The target is an ArnR1-like winged helix-turn-helix domain-containing protein from Nitrososphaerota, possibly just one domain of it. Its binding site combines helical surface with neighbouring loops, and the binder is a nanobody. All structures and outcomes here are predictions, with no affinity measurements behind them.

Target sequence: MKYRSRTDIFASILQSANNPKGVGITTIMYKSFLSHYQLKKYLSIMLENDLIKLEAEEHLYKITEKGLRFLQLFSNINELIDTTKEYNI

Starting nanobody: QVQLQESGGGLVQAGGSLRLSCAASGSTLSIYDVGWYRQAPGKEREFVAGIFTSGSTVYADSVKGRFTISRDNDTVYLQMNSLKPEDTAVYYCAAIRPYGGYAPSDDDYWGQGTQVTVSS

This is the structural model for those sequences.
């Protein structure tokens, strides 16, 4: 049994937050199949790397242009490989 | 507009098994990522298991090896084996769009919940 890779988790979070109006942390948590503790850790890294941004007044997360490019590259890589996996949270 | 219906909950002795089902009306679940969540009295709702449209699955550590999520066309199942009293909760399924689409109707869809009670 293994855990999802960091890139798999980043992609899941970005896909969950890909709404032009922004998305709240609870919605991201449910859509990405993460615990709230795990999500906060990954969001910290993703914010620092400008993959996602926080509109602090509204508490909404939005994907950045860099985040969209990350998803494009992730999708292209996954098209070349075909894996179905069982993960732990 | 998708409406989800959970079934299969009930009372079971520790060590027993239950199989939950999540079915949609108005659409198929095959185009959604589907998650199972549970909420015990006085606790926050927590993730249990999920299945992506790709067929990949995710499990909470507390249920790994005991629970199996699966998909059969329009229905998603949660097979729960070796049940423990701490598995007692209301179990909910949710259908989630696999891509972060732009459409205003990209809300998550939730079922009403089904009670699982595991007696010692």
């Amino acid at each position: 049994m293994k855990y999802r890779s960091r890139t798999d988790i980043f992609a899941s979070i970005l896909q969950s937050a890909n709404n032009p109006k922004g998305v709240g942390i609870t919605t991201i948590m449910y859509k990405s199949f993460l615990s709230h503790y795990q999500l906060k850790k990954y969001l910290s890294i993703m914010l620092e790397n400008d993959l996602i941004k926080l509109e602090a007044e509204e508490h909404l997360y939005k994907i950045t242009e860099k985040g969209l490019r990350f998803l494009q590259l992730f999708s292209n890589i996954n098209e070349l490989i075909d894996t179905t996996k069982e993960y732990n949270i | 507009q998708v409406q989800l219906q959970e079934s299969g909950g009930g009372l079971v002795q520790a060590g027993g098994s239950l199989r939950l089902s999540c079915a949609a009306s108005g659409s198929t679940l095959s185009i959604y990522d589907v998650g199972w969540y549970r909420q015990a009295p006085g606790k926050e709702r927590e993730f249990v298991a999920g299945i992506f449209t790709s067929g990949s699955t995710v499990y909470a550590d507390s249920v790994k090896g005991r629970f199996t999520i699966s998909r059969d066309n329009d229905t998603v199942y949660l097979q729960m084996n070796s049940l423990k009293p701490e598995d007692t909760a209301v179990y909910y399924c949710a259908a989630i769009r696999p891509y972060g689409g732009y459409a205003p109707s990209d809300d998550d869809y939730w079922g009403q919940g089904t009670q699982v009670t595991v007696s010692s």

Residues are numbered sequentially along each chain, without an antibody numbering scheme. At the start, the nanobody's Y37 and W110 rest on target Y30, while its F47, F52 and V58 gather around target F33. Its CDR3 loop meets target K31, and CDR2 runs alongside the target's C-terminal tail. Every swap is made in the nanobody, on the current lead, meaning the best design so far.

Trial 1. S105 in CDR3 has no steady contact with the target. Is S105A likely to reinforce the interaction?

Result: No, it is likely left as is, and the starting design remains the current lead. Alanine makes no steady contact either, so the hydroxyl seems dispensable in this design.

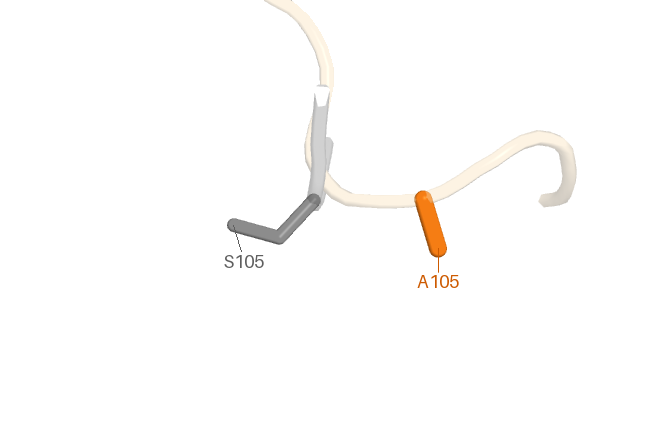
S105A is shown with no target residue near enough to draw; in the close-ups, old side chains are gray, new ones orange and target residues blue. Throughout, dashed lines are the polar contacts of just the one model drawn; the text goes by what most predictions agree on, which may be fewer bonds.

Trial 2. I96 in CDR3 packs against target K31. Can I96D be regarded as beneficial for engaging the target?

Result: No, it is predicted to be detrimental, and the variant cannot be placed reliably. Aspartate might seem a natural partner for lysine, but lysine also has a long hydrocarbon stem, which isoleucine probably covers better.

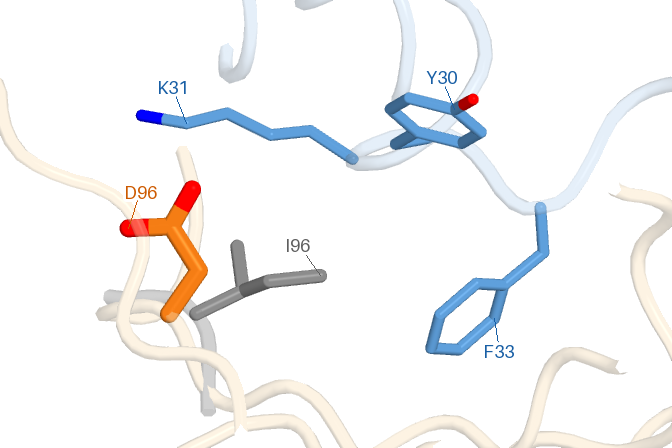
I96D is overlaid on the earlier design's pose, beside target Y30, K31 and F33.

Trial 3. S56 in CDR2 hydrogen-bonds to the backbone of target K85. Is the S56Y variant predicted to bind more strongly than the current lead, or more weakly?

Result: More weakly, with no dependable binding arrangement. A large ring may be unable to fit where serine's small hydroxyl approaches the target backbone.

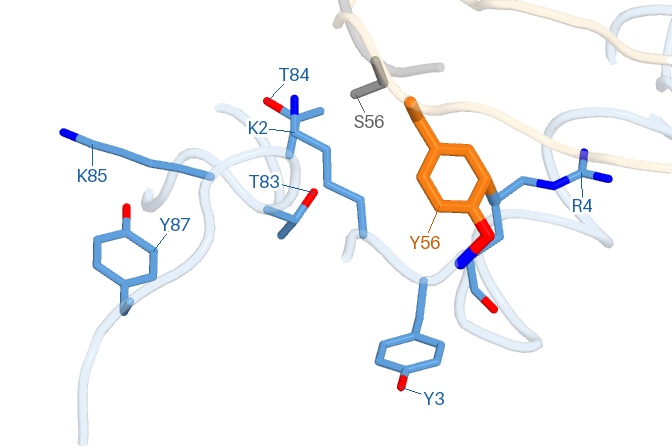
S56Y is shown with target K2, Y3, R4 and nearby tail residues, including K85.

Trial 4. In CDR2, I51 grazes target F33 and T57 forms backbone hydrogen bonds with target K85 and Y87; I96 lies against target K31. Are I51A, T57V and I96E together likely to reinforce the interaction?

Result: No, they likely undermine it, and the pose becomes uncertain. An acid at 96 again accompanies a loss, though the other swaps could share the blame.

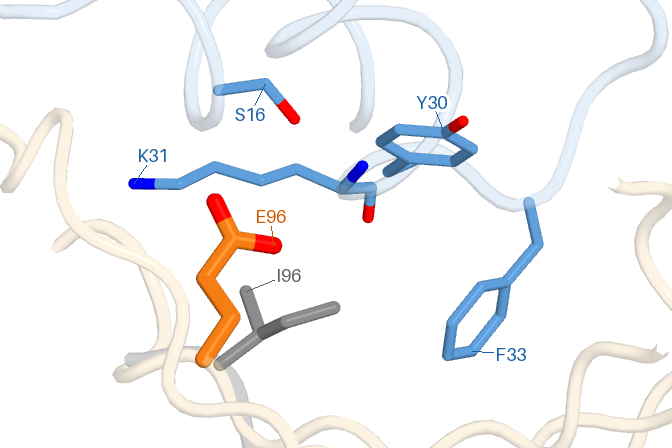
I96E is overlaid on the earlier pose, with target S16, Y30, K31 and F33.

Trial 5. Can I96V, which shortens the side chain touching target K31, be regarded as beneficial?

Result: No, it is predicted to be detrimental, and no trustworthy pose emerges. Valine is nonpolar and branched like isoleucine, so reach and shape appear to matter here as well as hydrophobicity.

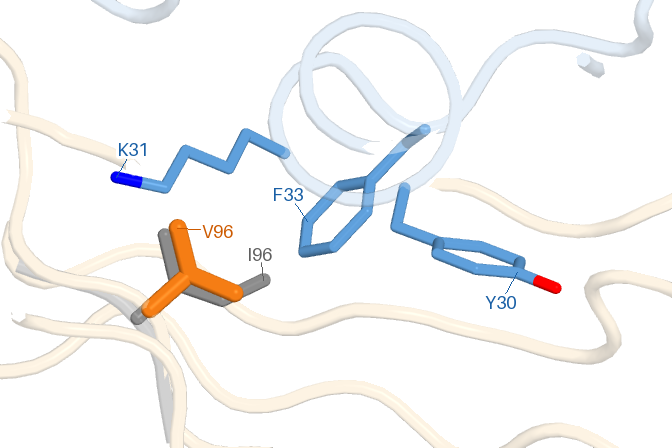
I96V is superimposed on the earlier pose, near target Y30, K31 and F33.

Trial 6. G35 in CDR1 only brushes target F33. Which better describes the G35T variant: a stronger predicted binder or a weaker one?

Result: A weaker one, whose position on the target is unclear. Glycine's lack of a side chain may leave room for the target's ring, which threonine would crowd.

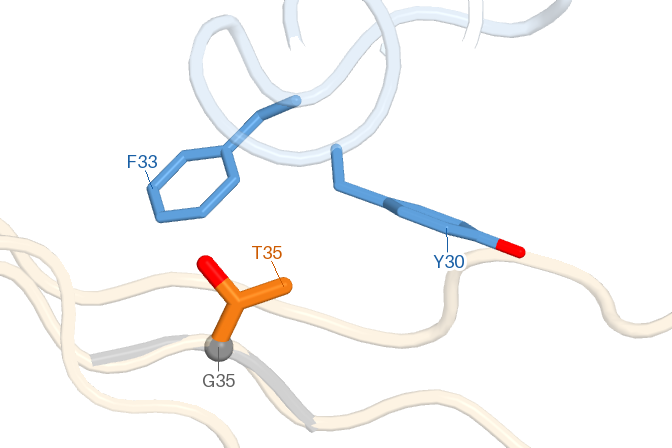
G35T is laid onto the earlier pose, next to target Y30 and F33.

Trial 7. D108 in CDR3 forms a salt bridge with target K31. Is D108I likely to reinforce the interaction?

Result: Yes, it is likely reinforced by a wide margin, and this variant becomes the current lead. I108 packs against target T27, Y30 and K31. Elsewhere, nanobody D61 and D106 gain hydrogen bonds to target Y3 and N19, respectively. Covering a methyl group, an aromatic ring and a lysine stem is apparently worth more than the charge pair.

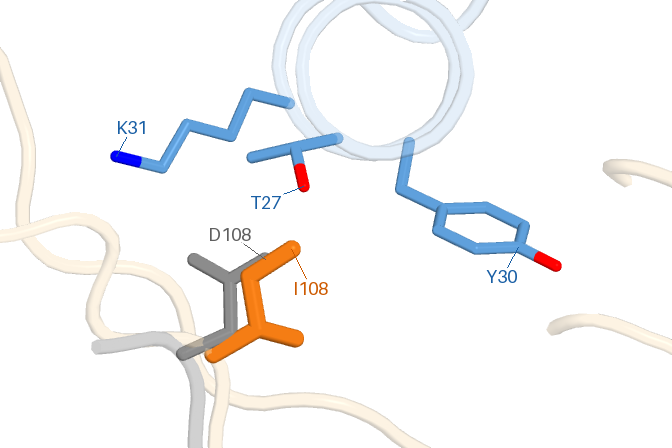
D108I is shown against target T27, Y30 and K31.

Trial 8. I108 now contacts target T27, Y30 and K31. Can I108E be regarded as beneficial?

Result: No, it is predicted to be highly detrimental, and the complex can no longer be modelled with confidence. Both acids fare much worse than isoleucine, suggesting that this patch prefers nonpolar cover despite its lysine.

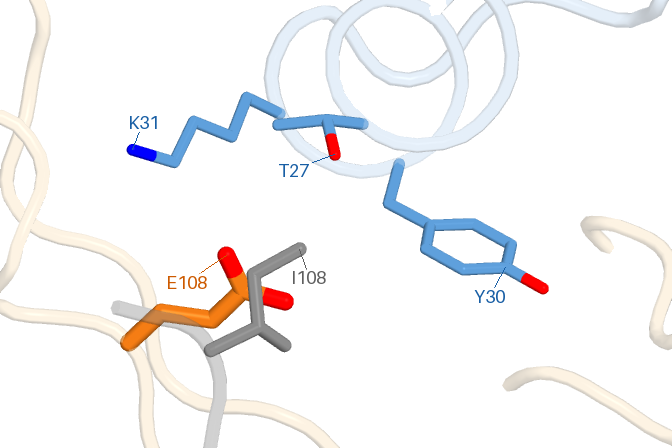
I108E is shown with target T27, Y30 and K31.

Trial 9. In CDR2, F52 packs against target F33 and S54 skims target T84; G100 in CDR3 has no steady contact. Is the variant with F52Y, S54D and G100R a stronger predicted binder or a weaker one?

Result: A stronger one, and all three swaps join D108I in the current lead. Y52 keeps the contact with target F33, while D54 and R100 have no lasting partners. Nanobody Y99 gains packing against target L71, and the hydrogen bonds gained in trial 7 disappear. CDR3 may be sitting more favorably, but no single swap can be credited.

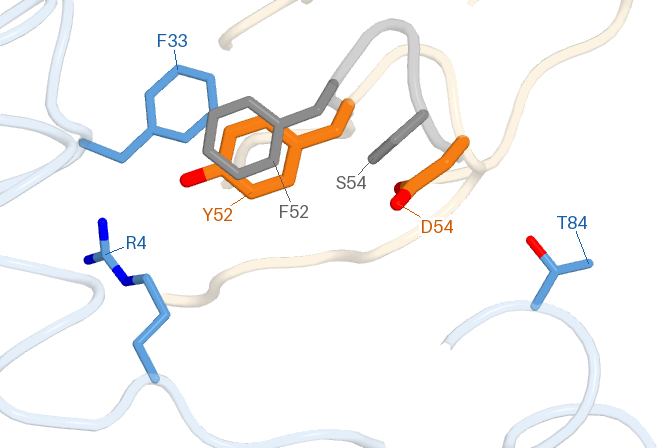
F52Y and S54D are shown with target R4, F33 and T84.

Trial 10. I96 still rests on target K31. Is I96P likely to reinforce the interaction?

Result: No, it is likely to undermine it severely. Proline also touches K31, but the pose shifts and nanobody Y99 loses its packing on target Q15, N18 and L71. Isoleucine's shape may help position the whole loop, a role that proline's constrained ring would fill poorly.

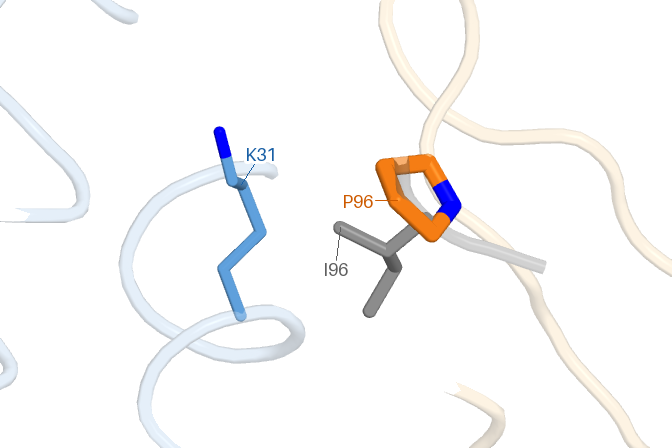
I96P is shown beside target K31, with the old binder laid onto the new pose.

Trial 11. Y52 lies against target F33, Y99 in CDR3 against target Q15, N18 and L71, and I108 against target T27, Y30 and K31. Can Y52L, Y99S and I108V together be regarded as beneficial?

Result: No, they are predicted to be strongly detrimental. L52 keeps F33, but S99 merely grazes Q15 and V108 retains only K31. New contacts from nanobody D33 to target F33, and a salt bridge from D54 to target K2, do not compensate. Shrinking several side chains probably leaves too much surface uncovered, though their shares cannot be separated.

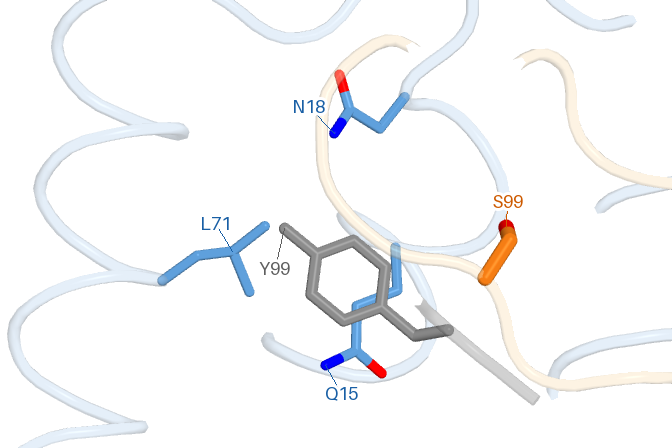
Y99S is shown with target Q15, N18 and L71.

Trial 12. Y59 in CDR2 lightly touches target M1, Y99 covers target Q15, N18 and L71, and Y102 in CDR3 has no steady contact. Do Y59N, Y99I and Y102W make a stronger predicted binder or a weaker one?

Result: A weaker one. N59 packs on M1, W102 meets target L68 and bonds through its backbone to N18, and nanobody K64 gains a hydrogen bond to target Y3. However, I99 keeps only Q15, and I108 loses target T27. The lost packing may outweigh the additions.

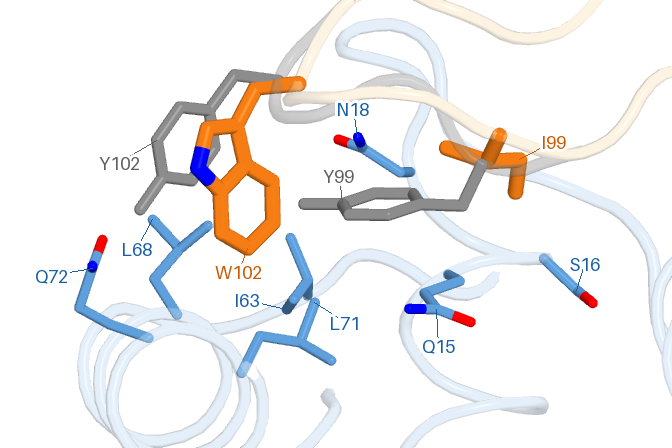
Y99I and Y102W are shown among target residues including Q15, N18, L68 and L71.

Trial 13. Y52 contacts target F33, Y59 brushes target M1, and Y99 spans target Q15, N18 and L71. Are Y52I, Y59L and Y99N likely to reinforce the interaction?

Result: No, they likely undermine it. L59 packs against M1, but I52 scarcely reaches F33, and N99 trades tyrosine's packing for a hydrogen bond to the backbone of Q15. Losing either aromatic ring could explain the decline.

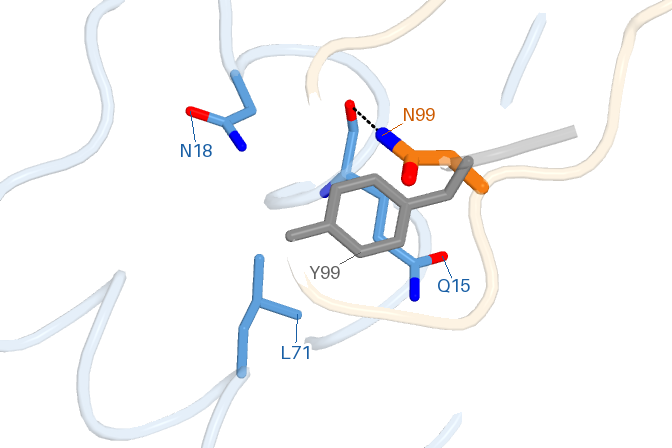
Y99N is shown beside target Q15, N18 and L71.

Trial 14. Y59 grazes target M1, Y99 rests on target Q15, N18 and L71, and the backbone of D106 in CDR3 hydrogen-bonds to target K31. Can Y59I, Y99T and D106E be regarded as beneficial?

Result: No, the combination is predicted to be detrimental. E106 keeps the backbone bond, I59 skims the target's tail, and T99 just reaches Q15. Nanobody Y102 gains contacts with target N18 and Q72, and S105 with target S16, without making up the difference. Every variant lacking Y99 fares worse, which suggests its broad ring matters, although it is never swapped alone.

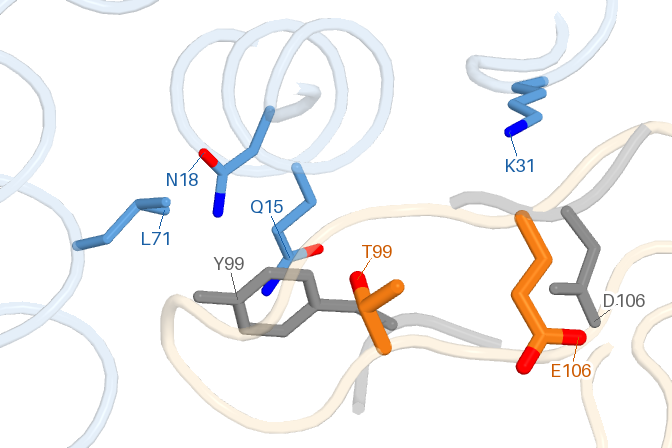
Y99T and D106E are shown with target Q15, N18, K31 and L71.

Trial 15. In the current lead, T57 makes only a glancing contact with target K2. Is the T57M variant a stronger predicted binder or a weaker one?

Result: Neither; it is predicted to bind about equally, and the swap is not kept. M57 packs on target E86 and forms backbone hydrogen bonds with K85 and Y87. Nanobody V58, D61 and K64 also gain contacts with target I89, Y3 and N88, respectively. These all involve the target's chain ends, which may be too mobile to add much.

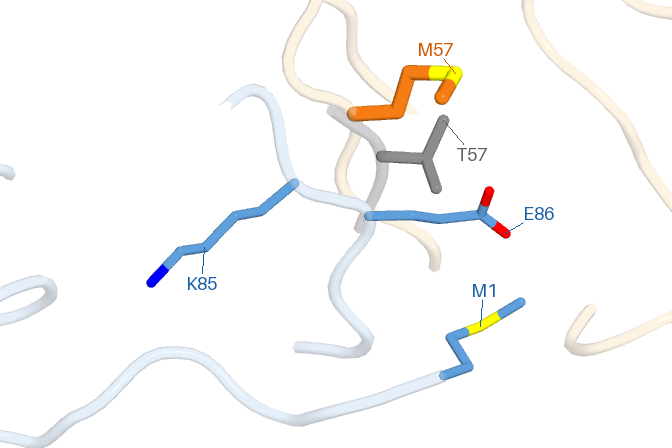
T57M is shown with target M1, K85 and E86.

Trial 16. I108 sits against target T27, Y30 and K31. Is I108W likely to reinforce the interaction?

Result: No, it is likely to undermine it badly. Tryptophan touches the same residues, so the contacts alone do not explain the loss. Its large, rigid ring may fit the patch less comfortably.

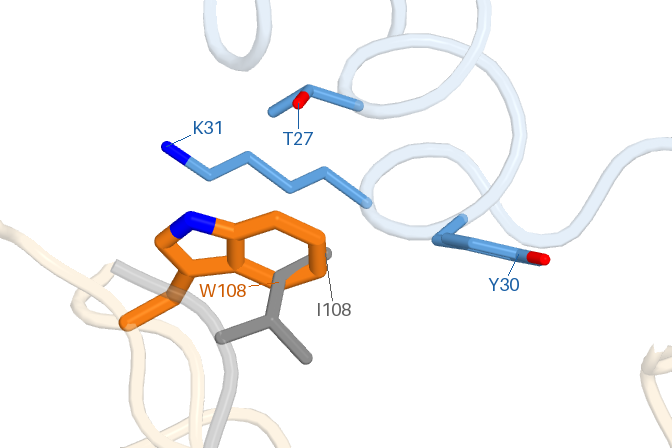
I108W is shown against target T27, Y30 and K31.

Trial 17. P104 in CDR3 packs against target P20. Can P104G be regarded as beneficial?

Result: No, it is predicted to be essentially inconsequential, and the current lead stands. G104 forms a backbone-to-backbone hydrogen bond with target N18, which may offset the lost packing.

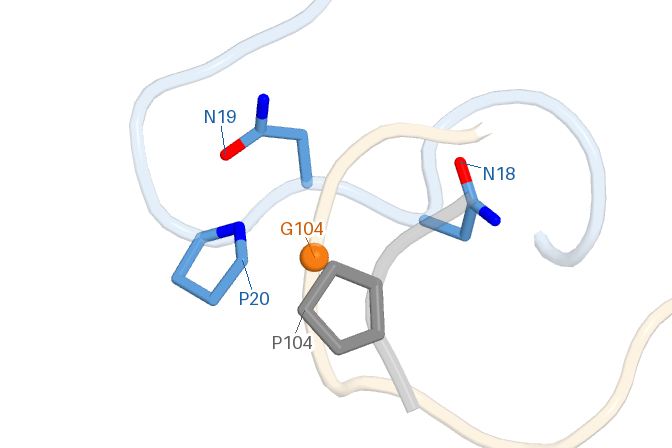
P104G is shown with target N18, N19 and P20.

The best design overall comes from trial 9 and carries F52Y, S54D, G100R and D108I. It is predicted to bind far better than the start, with a confidently modelled interface.

Final nanobody: QVQLQESGGGLVQAGGSLRLSCAASGSTLSIYDVGWYRQAPGKEREFVAGIYTDGSTVYADSVKGRFTISRDNDTVYLQMNSLKPEDTAVYYCAAIRPYRGYAPSDDIYWGQGTQVTVSS

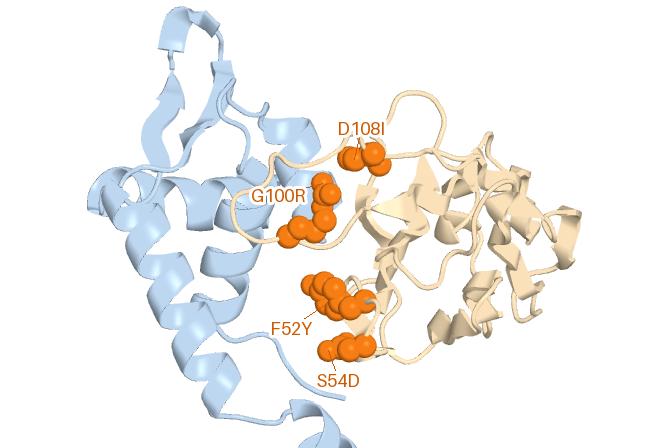
The final complex has the target in pale blue, the binder in pale orange and side chains that differ from the start as orange spheres.

The predictions favor well-fitted nonpolar cover around target T27, Y30 and K31. Isoleucine suits nanobody positions 96 and 108 better than anything else tried. Avoid acids at either, valine or proline at 96, and tryptophan at 108. Framework Y37, R45 and W110 surround target Y30, with Y37 also bonding to its backbone, though these positions are untested.

Target F33 is held by nanobody F47, Y52 and V58. The predictions lean toward an aromatic ring at 52 and toward tyrosine at 99, spanning target Q15, N18 and L71, although both preferences rest on combined swaps. Hydrogen bonds from nanobody G101, S105 and D106 to target N18 and K31 complete the interface, largely through backbone atoms.

Keep positions 35 and 56 small, since enlarging either weakens the starting design's predicted binding. Extra contacts with the target's chain ends bring no clear predicted gain, so the priority is a close fit on the central patch.